# A nanobody against a Halobacillus sigma-70 region 2 domain

The surface covered by this nanobody was mostly helical, with nonpolar side chains set among charged ones and loops at its edges. It belonged to an RNA polymerase sigma-70 region 2 domain-containing protein from Halobacillus, possibly represented here by one domain.

Target sequence: MNKDKELLDRISMREKDAFDQLTQKYTFYLHRLISRSIHNPREAETLLTEIFKSIWKTPQHYSREKHVSVGITKACLQLIADTVGNSHEGQKRSPIN

Starting nanobody: QVQLQESGGGLVQAGGSLRLSCAASGRTFRTYAMGWFRQAPGKEREFVATITIRFGATYYTDSVKGRFTISRDNAKNTVYLQMNSLKPDDTAVYYCAALVSILGDKRRPSGYDYWGQGTQVTVSS

Modelled complex:
Amino acid sequence: MNKDKELLDRISMREKDAFDQLTQKYTFYLHRLISRSIHNPREAETLLTEIFKSIWKTPQHYSREKHVSVGITKACLQLIADTVGNSHEGQKRSPIN
Amino acid sequence: QVQLQESGGGLVQAGGSLRLSCAASGRTFRTYAMGWFRQAPGKEREFVATITIRFGATYYTDSVKGRFTISRDNAKNTVYLQMNSLKPDDTAVYYCAALVSILGDKRRPSGYDYWGQGTQVTVSS
């Protein structure tokens, strides 16, 4: 039994209240995670918004994980990486970020 | 419900250039990234390049780095693959693909949700 998976099921049925509950649960955690790498507050807010848009748009992709928090964390880390654009190679980051 | 249409393929001599285009239509707001794969006869479809729609981050397979450039025009819902210094080994059918989820694996065909029909690129020596 997993409360987060119940919320994702309700989100898939387009229940906004379920989305608001999931958002409230994960906002502080995601903000902290993003802020480790993204120091500009506006950029951090943009990434946070993109994650929740992704959850609203495709909740079924987050339900596939054993734990929803793992899926949300993976999406956050992937989005941070996409924003930095493989900076290990010294490549300039996208200005859209 | 995203439709992809490739164009720009053809026959070119080694060392030449081609520019592929992929126009997206339908519910294009659903795409997180768009990219190119290629398949030579008798081989598996392989990753070439991908660009993320909102942030413009680019990813390339090693064999095309420095020669191919992926880009996009958001107003036209179109991505481009500029292919320079073409080699016979680049001969393949090139497929445009669209990926919906941040969680999709950009380097594997299984990560992509929509596909074009492909355009042939043939590089003669």

All structures were predicted, and every outcome was computed from them rather than measured. Numbering runs sequentially along each chain, not by an antibody scheme. Changes always refer to the binder, and each round was compared with the working design, the best up to that point.

## Round 1: Y32F

Tyr32 in CDR1 lay against target Leu79 and Asp82, hydrogen-bonding to the latter. Phenylalanine made the nanobody far less likely to bind, by the model, and no reliable pose emerged. Only the hydroxyl had been removed, so its bond to the carboxylate probably mattered.

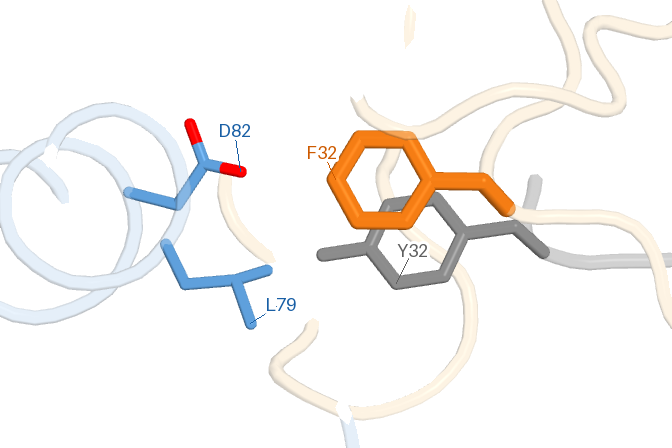
Y32F near target Leu79 and Asp82, with the old side chain gray, the new one orange and target residues blue. Here and below, any dashes link polar atoms that lie close in one sampled model; the text counts only contacts that most of the models share.

## Round 2: L103N

Leu103 in CDR3 rested on target His61, Tyr62, Lys74 and Ala75. The change was predicted to weaken binding. In a shifted pose, asparagine hydrogen-bonded to the target backbone at Gly71 and Ala75, apparently a poor exchange for leucine's nonpolar packing.

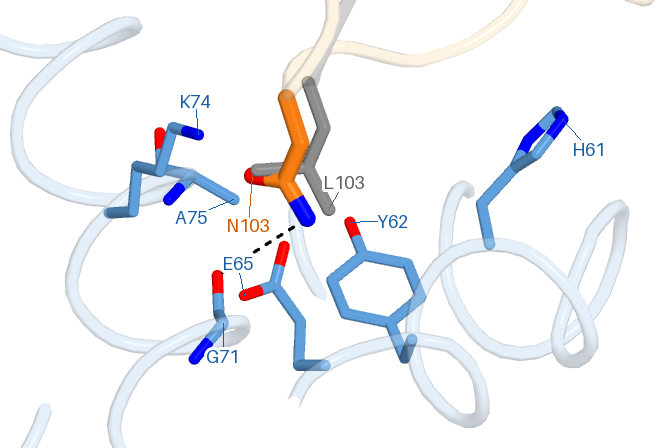
L103N with target His61, Tyr62, Lys74 and Ala75.

## Round 3: Y59A

Tyr59 in CDR2 hydrogen-bonded to target Asp82 and touched Asn86. With alanine, predicted binding was about the same, and the working design stood. Position 59 lost its contacts, but the pose moved and binder Phe55 reached Asp82, perhaps compensating.

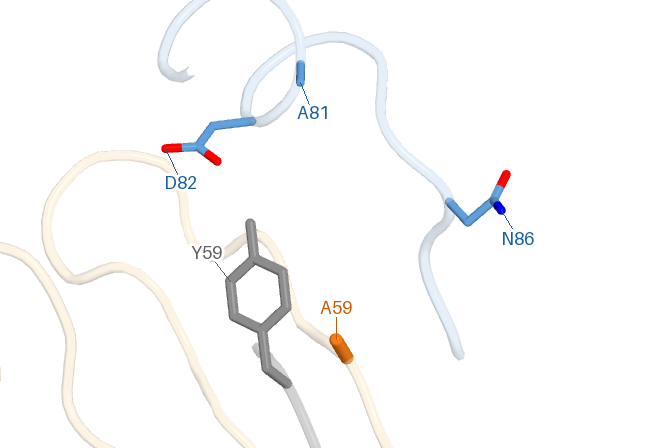
Y59A beside target Asp82 and Asn86.

## Round 4: F29L, F55V, I102G

Phe29 in CDR1 grazed target Lys57, while Phe55 in CDR2 covered Thr46, Leu47, Glu50 and Leu79. Ile102 in CDR3 sat against target Ser54, Ala75, Gln78 and Leu79. Together the changes were predicted to weaken binding greatly, leaving no dependable pose. Shrinking two well-packed hydrophobic side chains was a plausible cause, though neither change was isolated.

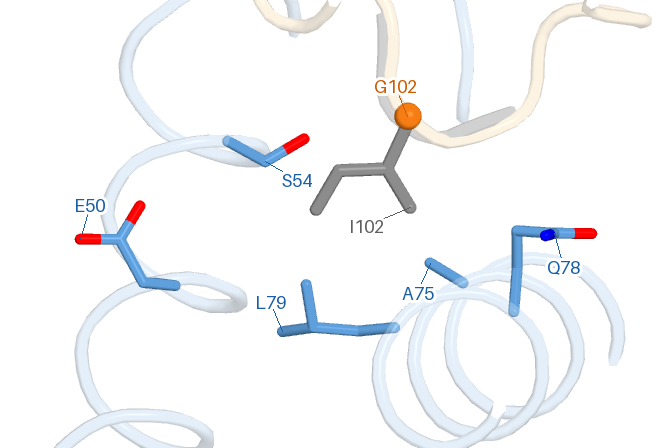
I102G, laid onto the earlier design's pose, near target Ser54, Ala75, Gln78 and Leu79.

## Round 5: T52H

Thr52 in CDR2 pressed against target Asp82. By the model, the histidine variant was much less likely to bind. It could not be placed with confidence; the larger ring may have crowded this spot.

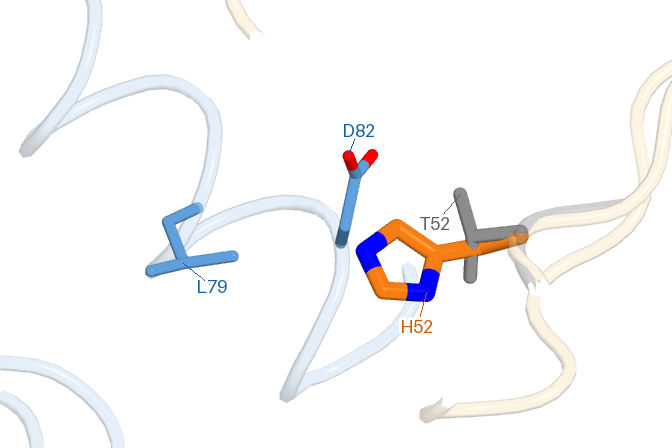
T52H near target Leu79 and Asp82.

## Round 6: F55I

Phe55 spanned target Thr46, Leu47, Glu50 and Leu79. Isoleucine left predicted binding essentially unchanged and was not kept. It contacted Leu79, Asp82 and Asn86, with a backbone hydrogen bond to Asn86, suggesting that another sizeable hydrophobic residue could find an alternative seat.

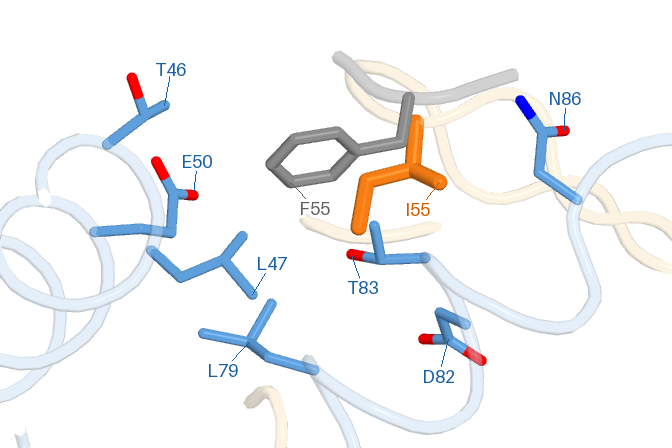
F55I among target Thr46, Leu47, Glu50, Leu79, Asp82 and Asn86.

## Round 7: R54S, R107S

Arg54 in CDR2 formed a salt bridge with target Glu50 but lay near the positive Lys53. Arg107 in CDR3 had no lasting contact. The pair was predicted to strengthen binding and entered the working design.

Binder Ser54 only brushed Glu50, and Ser107 made no steady contact. As the pose shifted, binder Tyr59 gained a hydrogen bond to Gln78, while Lys106 lost its salt bridge to Asp82. Relief of repulsion from Lys53 may have helped, but the two changes were not separated.

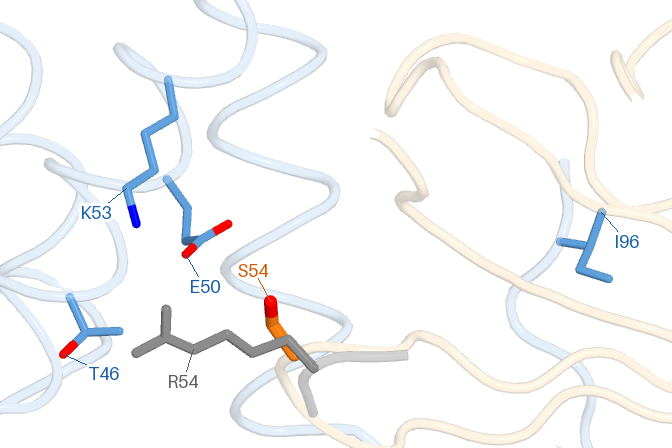
R54S near target Glu50 and Lys53.

## Round 8: F29S, A57K, S110E

Ala57 in CDR2 touched target Asp82; Phe29 and CDR3's Ser110 had no stable contacts. This combination was far less likely to bind, by the model. Ser29 made a backbone hydrogen bond to target Lys57, and the new lysine met Asp82 and Asn86, but binder Tyr32 lost its packing on Asp82. That loss may have contributed. Glu110 stayed off the target, so contacts could not reveal its role.

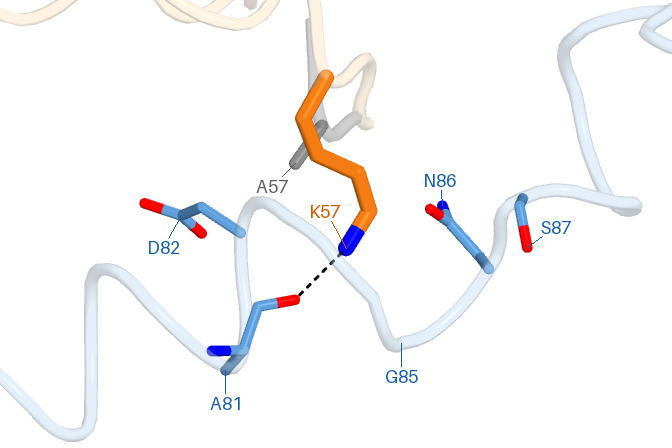
A57K beside target Asp82 and Asn86.

## Round 9: S54G, T58Q

In CDR2, Ser54 skimmed target Glu50 and Thr58 leaned on Ser87. The changes were predicted to weaken binding sharply. Gly54 lost contact, Gln58 scarcely reached target Lys92 and Arg93, and binder Tyr59 released Gln78. Glycine may have loosened the loop, although either change could have been responsible.

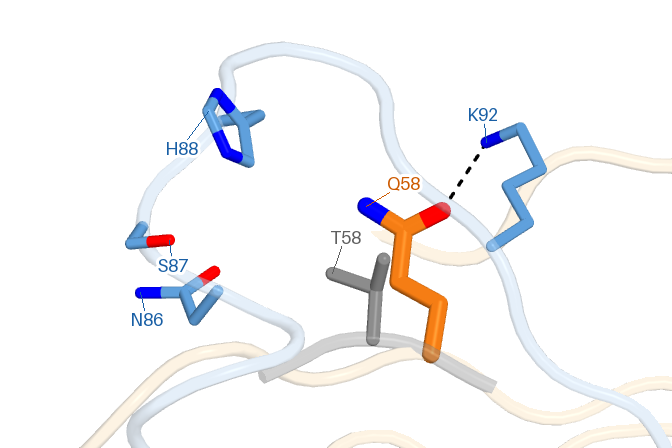
T58Q near target Ser87 and Lys92.

## Round 10: R30S, A57K

Arg30 in CDR1 made glancing contact with target Lys57, and binder Ala57 touched Asp82. The variant was about as likely to bind, by the model, and was set aside. Ser30 settled against target Lys57, and the new lysine against Asp82 and Gly85. The shifted pose also brought binder Arg27 near target Lys57, possibly offsetting any gain through repulsion.

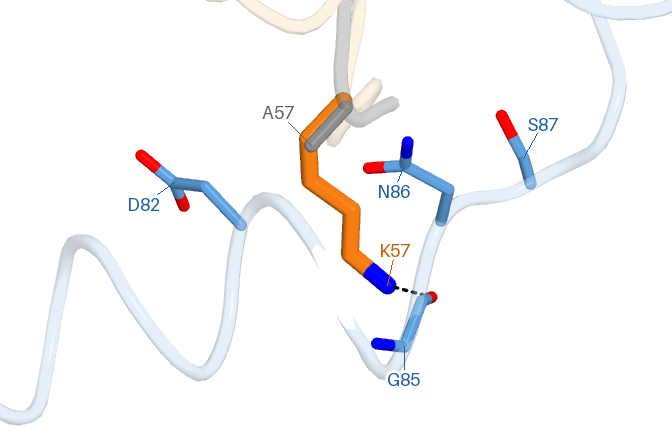
A57K with target Asp82 and Gly85.

## Round 11: R30E, I102L, L103M

Arg30 grazed target Lys57. Ile102 contacted target Ser54, Ala75, Gln78 and Leu79, and Leu103 contacted His61, Tyr62, Lys74 and Ala75. A large weakening of binding was predicted.

Glu30 formed no salt bridge. Leu102 retained only Ala75 and Leu79, Met103 met Gly71 and Ala75, and binder Tyr32 no longer packed against Asp82. Side-chain shape in CDR3 probably mattered beyond hydrophobicity, though the changes were confounded.

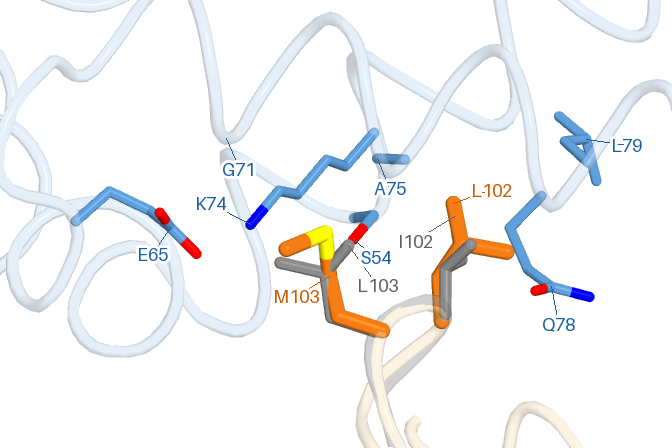
I102L and L103M near target Lys74, Ala75, Gln78 and Leu79.

## Round 12: F29S, R30S, S101N

Phe29 had no steady partner, Arg30 brushed target Lys57, and Ser101 in CDR3 touched and hydrogen-bonded to His61. By the model, the triple variant was more likely to bind, and it became the working design.

Ser29 hydrogen-bonded to target Lys57 and Ser30 nestled against it. In the shifted pose, binder Asn101 and Val100 both contacted His61. Small, uncharged polar residues plausibly suited the target's lysine, but no single change could be credited.

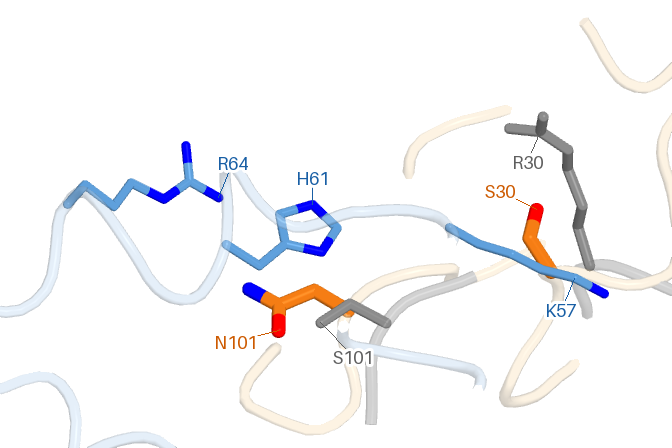
S101N and R30S with target Lys57 and His61.

## Round 13: A57K

Binder Ala57 still rested on target Asp82. Lysine, now introduced alone, was predicted to strengthen binding and was carried forward.

It kept the Asp82 contact and hydrogen-bonded to the backbone of target Val84. The pose adjusted, linking binder Ser29 to Lys53, Phe55 to Glu43 and Tyr59 to Gln78. Lysine's reach probably helped, but the Val84 bond had been absent in rounds 8 and 10, so the benefit appeared to depend on the surrounding sequence.

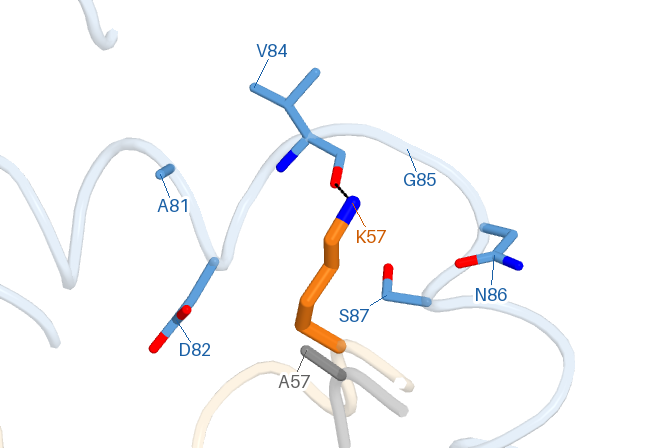
A57K beside target Asp82 and Val84.

## Round 14: S54R, F55V

Binder Ser54 hydrogen-bonded to target Glu50, and Phe55 covered Glu43, Thr46, Leu47, Asp82 and Thr83. These changes made binding less likely, by the model. Arg54 restored the Glu50 salt bridge, but Val55 touched only Asp82, and binder Thr52 lost that partner. The lost packing may have outweighed the charge pair.

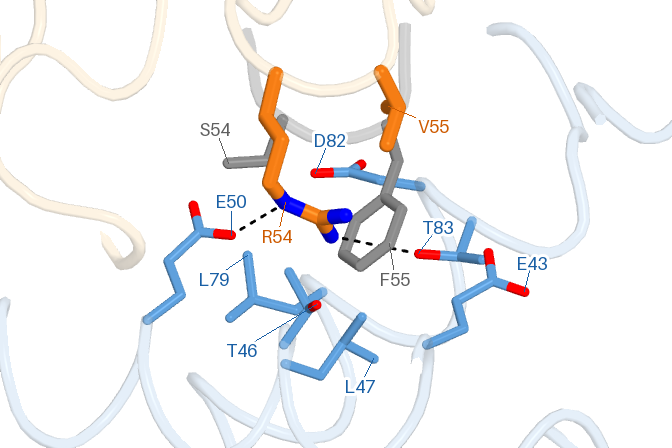
F55V and S54R near target Thr46, Leu47, Glu50 and Asp82.

## Round 15: G56Q, K57H, N101L

Gly56 in CDR2 lacked a steady contact, binder Lys57 engaged target Asp82 and Val84, and Asn101 lay on His61. The set was predicted to weaken binding severely. Gln56 barely reached Asn86, Leu101 stayed on His61, and His57 touched Asp82 and Thr83 without the Val84 bond. Binder Ser29 and Tyr59 also lost a hydrogen bond each. Disturbing CDR2 was a possible, unisolated cause.

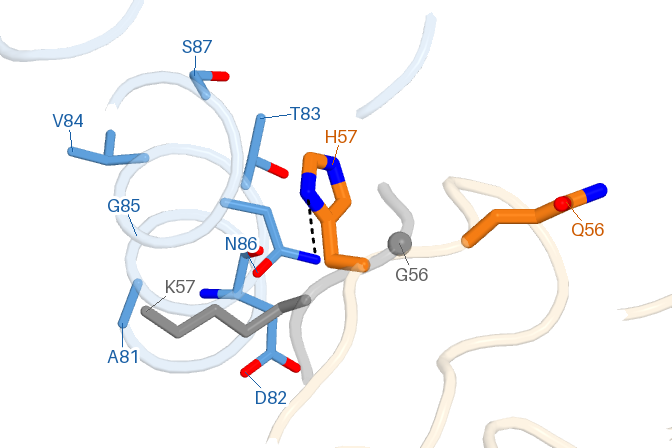
K57H and G56Q near target Asp82, Thr83, Val84 and Asn86.

## Round 16: Y59Q

Tyr59 hydrogen-bonded to target Gln78 and Asp82. Glutamine made no appreciable difference to predicted binding, and tyrosine stayed. Gln59 held no contact, while binder Lys57 picked up Asn86. As in round 3, the tyrosine's bonds seemed dispensable.

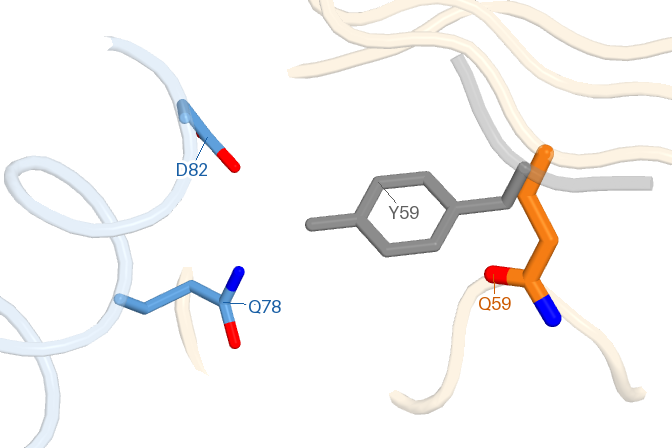
Y59Q with target Gln78 and Asp82.

## Round 17: Y32K

Tyr32 still lay on target Leu79 and Asp82, hydrogen-bonding to the aspartate. Lysine made the design far less likely to bind, by the model, and gave no credible pose. A positive charge near Asp82 apparently could not replace the ring and hydroxyl.

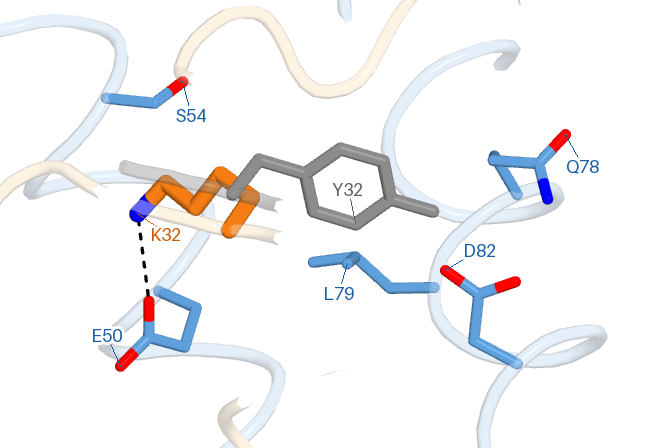
Y32K near target Leu79 and Asp82.

## The best design

The round 13 design was best overall, with a confidently predicted interface, and was far more likely to bind than the start, by the model. It carried F29S, R30S, R54S, A57K, S101N and R107S.

Final sequence: QVQLQESGGGLVQAGGSLRLSCAASGRTSSTYAMGWFRQAPGKEREFVATITISFGKTYYTDSVKGRFTISRDNAKNTVYLQMNSLKPDDTAVYYCAALVNILGDKSRPSGYDYWGQGTQVTVSS

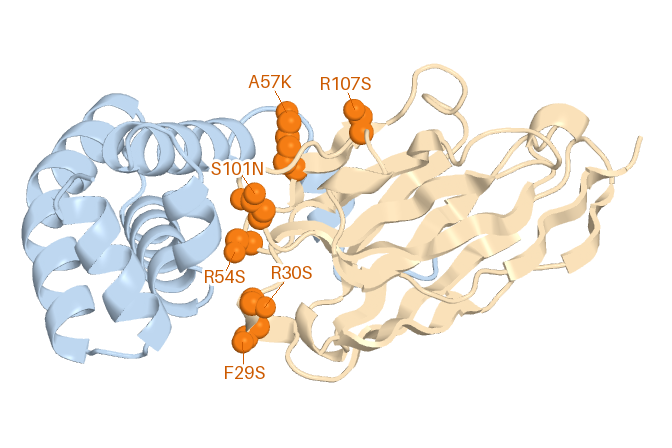
The final complex, with the target pale blue, the binder pale orange and side chains that differ from the start as orange spheres.

## What this target wants

The predictions favored an interface centered on target Leu79 and Asp82, with tyrosine at binder position 32 and compact threonine at 52. In CDR3, they favored keeping Ile102 against Ala75, Gln78 and Leu79, and Leu103 against Gly71, Lys74 and Ala75. Position 55 suited a substantial hydrophobic residue, either phenylalanine or, in the starting design, isoleucine.

Around this core, the model preferred serines at binder positions 29, 30 and 54, facing target Lys53, Lys57 and Glu50, and Asn101 on His61, although these arrived in combinations. Lysine at binder position 57 helped in that setting, while position 59 was tolerant.

The predictions argued against replacing Tyr32, enlarging Thr52, putting a polar residue at 103 or trading packing for a salt bridge. Binder Lys106 regained its bridge to Asp82 in several of the variants predicted to bind worst, so a charge pair alone was a poor guide.